# Editing a nanobody against an Activator of Hsp90 ATPase 1 family protein

A protein surface that pairs an exposed β-strand with aromatic and aliphatic side chains poses two chemical problems. The strand's backbone needs hydrogen-bond partners in the right register, while the oily patch beside it needs side chains of matching shape. The site studied here had both features. It lay on an Activator of Hsp90 ATPase 1 family protein from Microcella, possibly a single domain of it.

Target sequence: MGPQSSLTDMTDVSPSGFRSVRDIAATPERVWEVLTTPSAFATWFGTDDASIDQRDTVMFELAGAEANGCSLTLSQTGGGLDADGYAQAAAGWAGFVDVIERLAAG

Starting nanobody: QVQLQESGGGLVQPGGSLRLSCAASGSGIPGNIVGWYRQAPGKQREPVAISIVRRILIYAEPVKGRFTISRDNAQNKVYLQMNSLKPEDTAVYYCWLQNPDDDEASWGQGTQVTVSS

Modelled complex:
């Protein structure tokens, strides 16, 4: 069973937020490093945190997974958008997670 | 160099709560990545909760739903609200600050949290 394609790859969208789970082929320690190292953060997040509505909070939760992988849960909540807005936010964040995953591999 | 001073640790029974505070020198909290690490006896120091910016938060899985990080930029402080404490939360808790513009990181001296009946 491959960790990147596990049953935990999913996104739930509602009028009050979204929640995504992504399996990453890197240790939780490596993913923590990518999320918090200044040069890595500048690469995956970019420069415009105005894309996060002021009423919302973005949360990452990291857990160990099989094959020394990491289960990354990402959510944005607070009710600052609507269901269509959270669907678009989820798609945008999936792009950021693609970059996080690439940085964690290299 | 930013100086960090933790407070709020102590002895608490399982199921209890503690609120850790971290005071930074000068205006060290605004604009910096801040958070909390912990180190239990015989283990490596591990991240617990990090605030990259006010609205982007990262939690370790064992503490999700129980711990809440917050920052007060006006008072130049960072907090860790720790609820539903368990014996495995016993550790020295360190405040941590990373300047995003250079490679200088700052650590507090640590505050002991002991969860025991």
């Amino acid at each position: 069973m491959g960790p990147q394609s596990s049953l935990t790859d999913m996104t739930d969208v509602s009028p009050s937020g979204f929640r995504s789970v992504r399996d990453i082929a890197a240790t939780p320690e490596r993913v923590w490093e990518v999320l918090t190292t200044p040069s890595a953060f500048a690469t995956w997040f970019g420069t415009d945190d105005a894309s996060i509505d002021q009423r919302d909070t973005v949360m990452f939760e990291l857990a160990g997974a099989e094959a020394n992988g990491c289960s990354l849960t990402l959510s944005q909540t607070g009710g600052g958008l609507d269901a269509d807005g959270y669907a678009q936010a989820a798609a945008g964040w999936a792009g950021f997670v693609d970059v996080i995953e690439r940085l964690a591999a290299g | 160099q930013v100086q960090l001073q933790e407070s709020g640790g102590g002895l608490v029974q399982p199921g209890g709560s503690l609120r850790l505070s971290c005071a930074a020198s000068g205006s060290g909290i605004p604009g910096n990545i801040v958070g909390w690490y912990r180190q239990a006896p015989g283990k490596q120091r591990e991240p617990v909760a990090i605030s990259i910016v006010r609205r982007i938060l990262i939690y370790a899985e064992p503490v999700k739903g129980r711990f809440t990080i917050s920052r007060d930029n006006a008072q130049n402080k960072v907090y860790l609200q720790m609820n539903s404490l368990k014996p495995e939360d016993t550790a020295v808790y360190y405040c941590w600050l990373q300047n995003p513009d250079d490679d200088e990181a700052s650590w507090g001296q640590g505050t002991q949290v002991t969860v025991s009946s």

Residues are numbered sequentially along each chain, without an antibody numbering scheme. All structures and effects below came from a structural model and remain unverified predictions.

In the starting complex, binder residues 55 to 61, mostly in CDR2, ran alongside the target strand and bonded to the backbone of target V58, F60 and L62. Nearby binder side chains covered target helix residues W32, L35, T36, P38, F41 and F45. Each mutant carried one edit and was compared with the current lead, the best design up to that point.

## R55→N

Binder R55, in CDR2, lay against target Q54 and hydrogen-bonded to its backbone, while its own backbone paired with target V58. With asparagine here, predicted affinity was higher, and the mutant became the current lead.

N55 kept the pairing, left target Q54 and bonded to the backbone of target D56. A short amide may reach this loop with less loss of freedom than a long, flexible arginine.

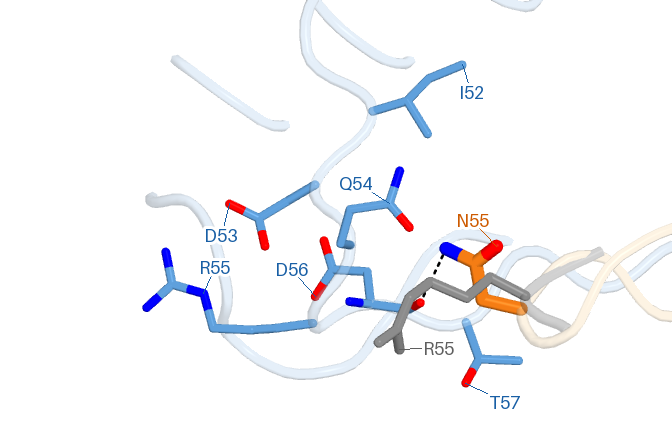
R55→N near target D53, Q54 and D56, with the old side chain in gray, the new one in orange and target residues in blue. Throughout, dashed lines are the polar contacts of just the one model drawn; some don't hold up in repeat predictions, and the text doesn't count them.

## Y59→W

Binder Y59, in CDR2, rested on target M59 and made backbone bonds with target F60 and L62. Tryptophan was expected to reduce affinity sharply, and the edit was dropped.

W59 retained all these contacts, so they did not explain the loss. The larger ring system may have fitted less comfortably.

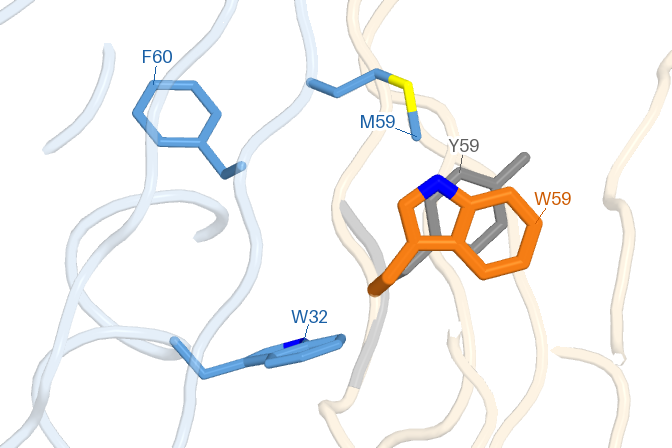
Y59→W beside target W32, M59 and F60.

## Y59→K

The next edit put lysine in place of the same tyrosine lying on target M59. It was predicted to destabilize the complex severely, so Y59 stayed.

The contacts again survived, and binder L57 now touched target M59 too. Together, the two mutants suggested a preference for the tyrosine ring that neither a bulkier aromatic nor a charged chain could satisfy.

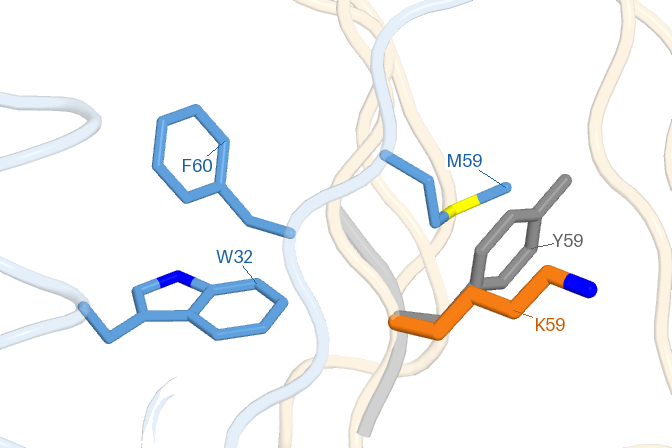
Y59→K with target W32, M59 and F60.

## V53→R

Binder V53, also in CDR2, had no lasting contact with the target. Arginine was expected to enhance affinity, and it joined N55 in the current lead.

R53 reached target F41. Arginine can lay its hydrocarbon stem or flat, charged tip against an aromatic ring, and this added contact probably accounted for the gain.

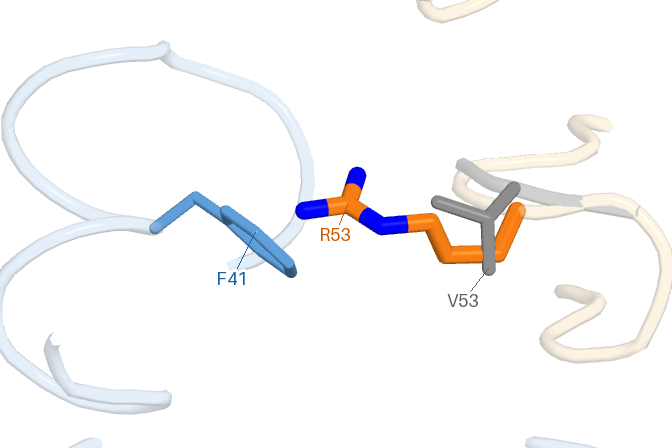
V53→R and target F41.

## Q98→W

In CDR3, binder Q98 sat against target P38. Predicted affinity was much lower with tryptophan, and the current lead was unchanged.

W98 touched target P38 and F41. Binder I33, I52 and D103 gained contacts with target F41, W44 and P38, respectively. However, binder R53 lost target F41, and binder I50 lost target T36. The large ring seemed to displace useful packing, a reminder that more contacts need not mean a better fit.

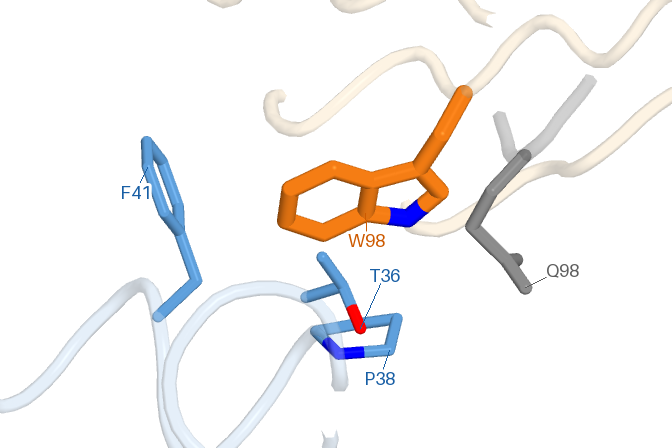
Q98→W near target T36, P38 and F41.

## I58→V

Binder I58, in CDR2, nestled among target W32, L35, F60 and L62, where helix met strand. Shortening it to valine was predicted to stabilize the complex, and the edit was carried forward.

V58 kept all four partners, while binder I52 reached target W44 and binder W96 reached target T36. Removing one carbon may have let the surfaces settle closer while preserving the β-branched shape that suits a strand.

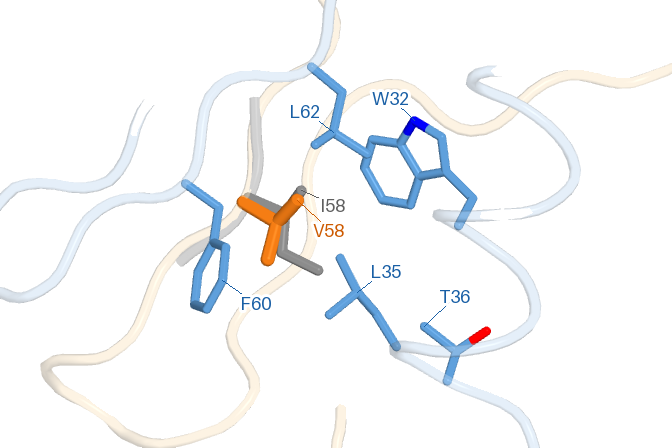
I58→V among target W32, L35, T36, F60 and L62.

## N55→S

In the current lead, binder N55 bonded to the backbone of target D53 and D56, besides pairing with target V58. Serine lowered the predicted affinity and was not kept.

Of those bonds, only the pairing remained, and binder I52 shifted from target W44 to L35. Serine was probably too short to reach the loop and offered little packing in return.

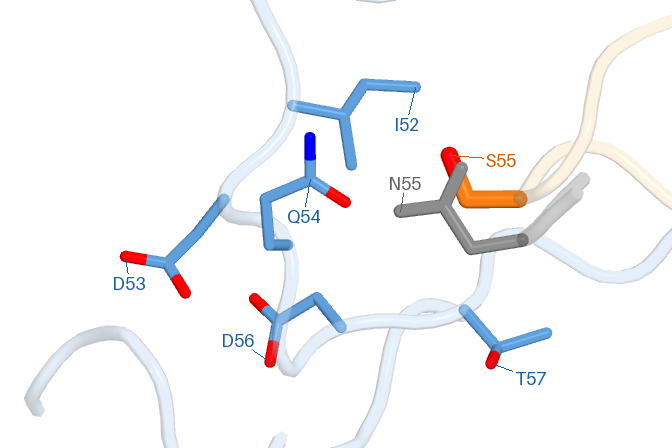
N55→S by target D53, Q54 and D56.

## L57→I

Binder L57, in CDR2, leaned on target T57 and paired through its backbone with target V58 and F60. Its isomer isoleucine was expected to reduce affinity, so leucine remained.

The backbone bonds held, but the contact with target T57 disappeared. Binder I52 and W96 lost target W44 and T36, while binder I33 and I52 picked up target P38 and T36. Moving the branch nearer the backbone apparently spoiled the local fit.

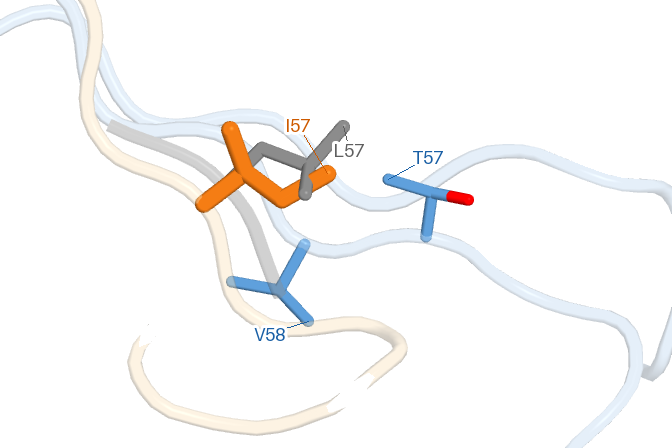
L57→I alongside target T57 and V58.

## Y59→W with R53 and V58 present

Binder Y59 still lay on target M59 and paired with target F60 and L62 when tryptophan was tried in this newer background. Predicted affinity fell steeply again, and the mutant was set aside.

This time W59 kept the backbone bonds but lost target M59, and binder I52 lost target W44. A poor result in both backgrounds pointed to the side chain itself as the problem.

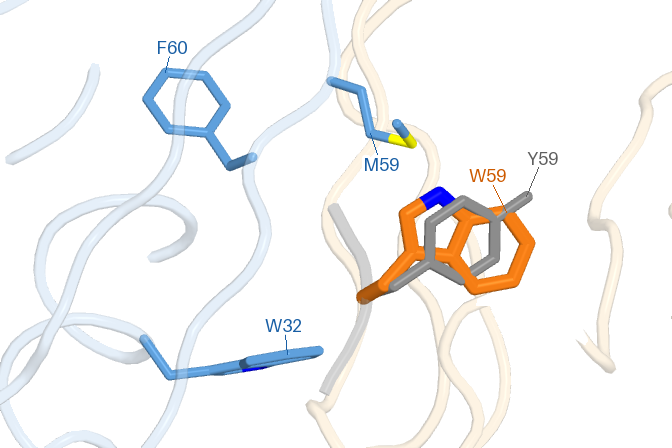
Y59→W near target W32, M59 and F60.

## V58→L

Binder V58 occupied the hollow formed by target W32, L35, F60 and L62. Leucine was predicted to destabilize the complex, and valine was retained.

L58 touched the same residues, but binder Y59 lost its backbone bond to target L62. Binder I52 moved from target W44 to L35, binder W96 left target T36, and binder A60 met target W32. With both isoleucine and leucine trailing valine, the hollow appeared to have little spare room.

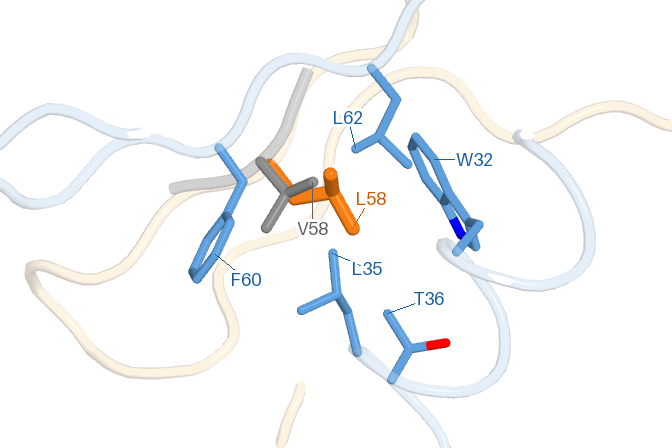
V58→L amid target W32, L35, T36, F60 and L62.

## L57→W

Binder L57, with its side chain on target T57 and its backbone bonded to target V58 and F60, was next changed to tryptophan. Predicted affinity was lower, so the edit was discarded.

W57 preserved those contacts, but binder E61 drew close to target E61. Repulsion between the two acids may have contributed, although the contacts gave no clear explanation.

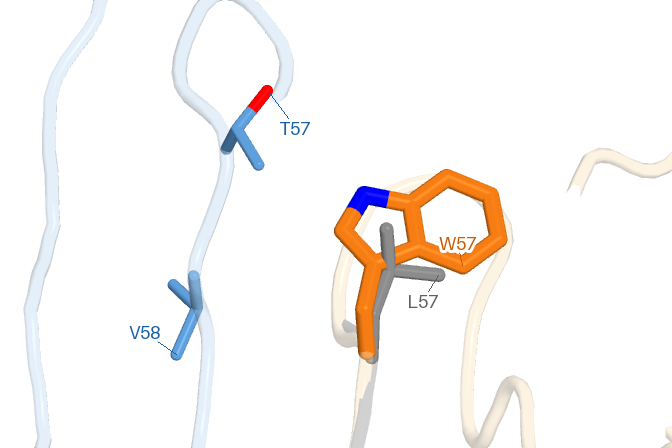
L57→W next to target T57 and V58.

## I50→W

Binder I50, in CDR2, lay against target W32. Tryptophan was expected to reduce affinity greatly, leaving the current lead in place.

W50 touched target W32 and T36, but binder V58 lost target L62, binder I52 lost target W44, and binder W96 lost target T36. The rigid ring probably wedged the surfaces apart.

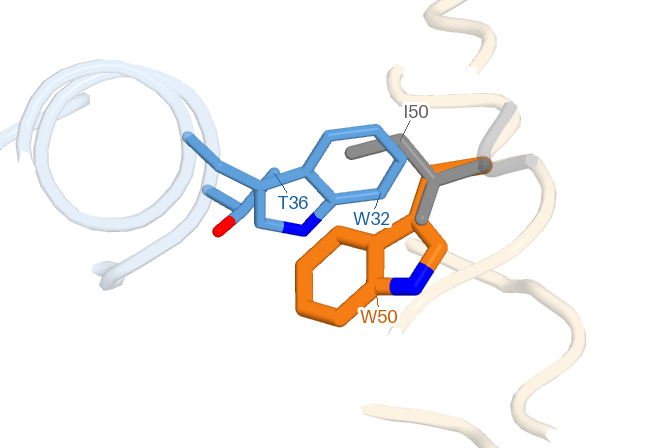
I50→W against target W32 and T36.

## I33→M

Binder I33, in CDR1, touched target F41. Methionine raised the predicted affinity, and this mutant became the current lead.

M33 spanned target T36 and F41, and binder I52 moved from target W44 to L35. There were apparent costs: binder N55 lost its bond to target D53, binder K64 lost its salt bridge to target E61, and binder E61 came against that same acid. The reach of a flexible, unbranched side chain across the helical surface may have outweighed them.

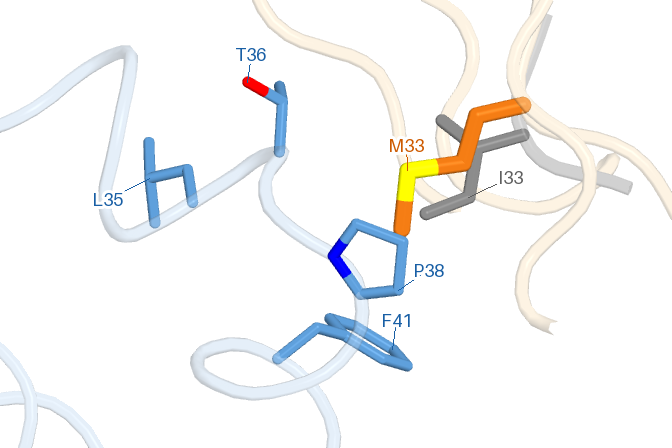
I33→M near target L35, T36, P38 and F41.

## I50→Y

Binder I50 now contacted both target W32 and T36. Tyrosine was predicted to destabilize the complex and was not adopted.

Y50 kept both partners, and binder E61 gained a bond to the backbone of target G64. However, binder M33 slid from target T36 to P38, binder I52 lost target L35, and binder V58 lost target L62. Like tryptophan, tyrosine seemed too bulky for its neighbours.

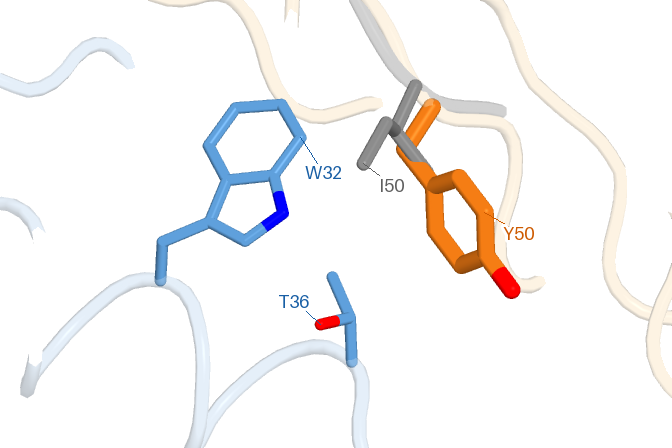
I50→Y beside target W32 and T36.

## R54→I

Binder R54, in CDR2, only grazed target Q54. With isoleucine, predicted affinity was essentially unchanged, and arginine stayed.

I54 made equally little contact. The position probably lay too far out for its chemistry to matter much.

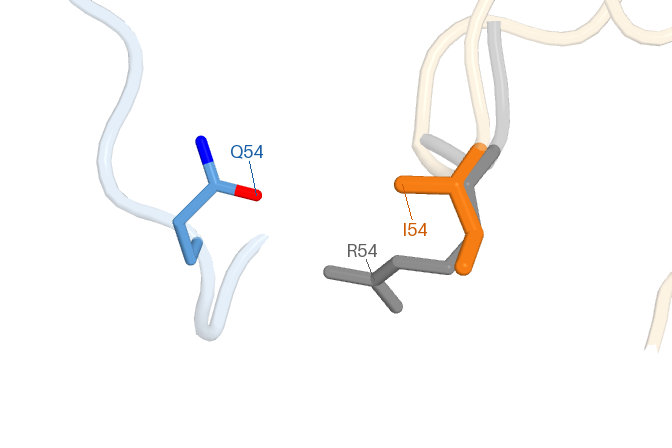
R54→I and target Q54.

## N55→W

Binder N55 bonded to the backbone of target D56 and paired with target V58. Tryptophan was expected to leave affinity about the same, so the current lead kept asparagine.

W55 preserved the pairing but gave up the bond to target D56, instead lying against target F45, I52, Q54 and V58. The new packing plausibly compensated for the lost hydrogen bond.

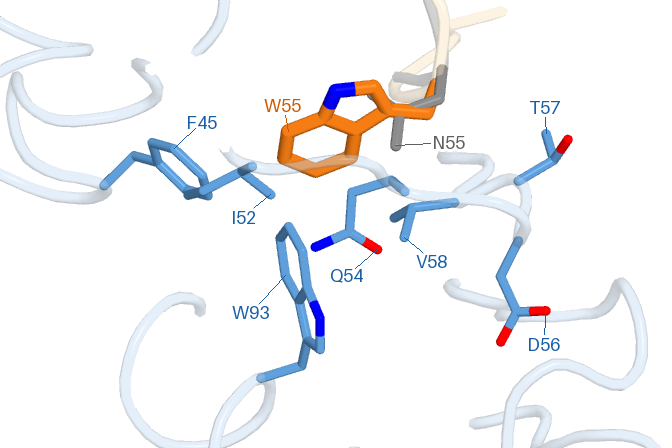
N55→W among target F45, I52, Q54, D56 and V58.

## The resulting design

The best design combined I33→M, V53→R, R55→N and I58→V. Its predicted affinity was much higher than that of the starting nanobody, and its interface was modelled with confidence.

Final nanobody: QVQLQESGGGLVQPGGSLRLSCAASGSGIPGNMVGWYRQAPGKQREPVAISIRRNILVYAEPVKGRFTISRDNAQNKVYLQMNSLKPEDTAVYYCWLQNPDDDEASWGQGTQVTVSS

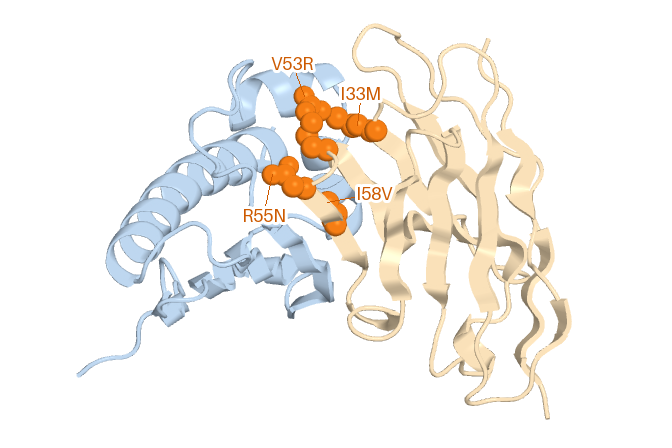
The whole final complex, with the target in pale blue, the binder in pale orange and side chains that differ from the start as orange spheres.

## What this target wants from a binder

The predictions favored backbone pairing from binder positions 55, 57, 59 and 61 to target V58, F60 and L62, supported by closely fitted side chains. Small, β-branched valine suited binder position 58, between helix and strand. Leucine at 57 and tyrosine at 59, resting on target T57 and M59, beat every replacement tried. Binder I56 covered target F45, I52, V58 and F60, but was never varied.

On the helical side, the model preferred isoleucine at binder position 50 against target W32 and T36, with long, flexible methionine at 33 and arginine at 53 reaching target F41. Glutamine at 98 served better than tryptophan against target P38. At the loop, binder position 55 did comparably well with a hydrogen-bonding asparagine or a broadly packing tryptophan, while 54 tolerated either arginine or isoleucine.

The predictions argued against aromatics at binder position 50, tryptophan at 57, 59 or 98, lysine at 59, isoleucine at 57, the larger aliphatics at 58, and serine or arginine at 55. Added bulk was generally disfavored wherever the interface was already snug.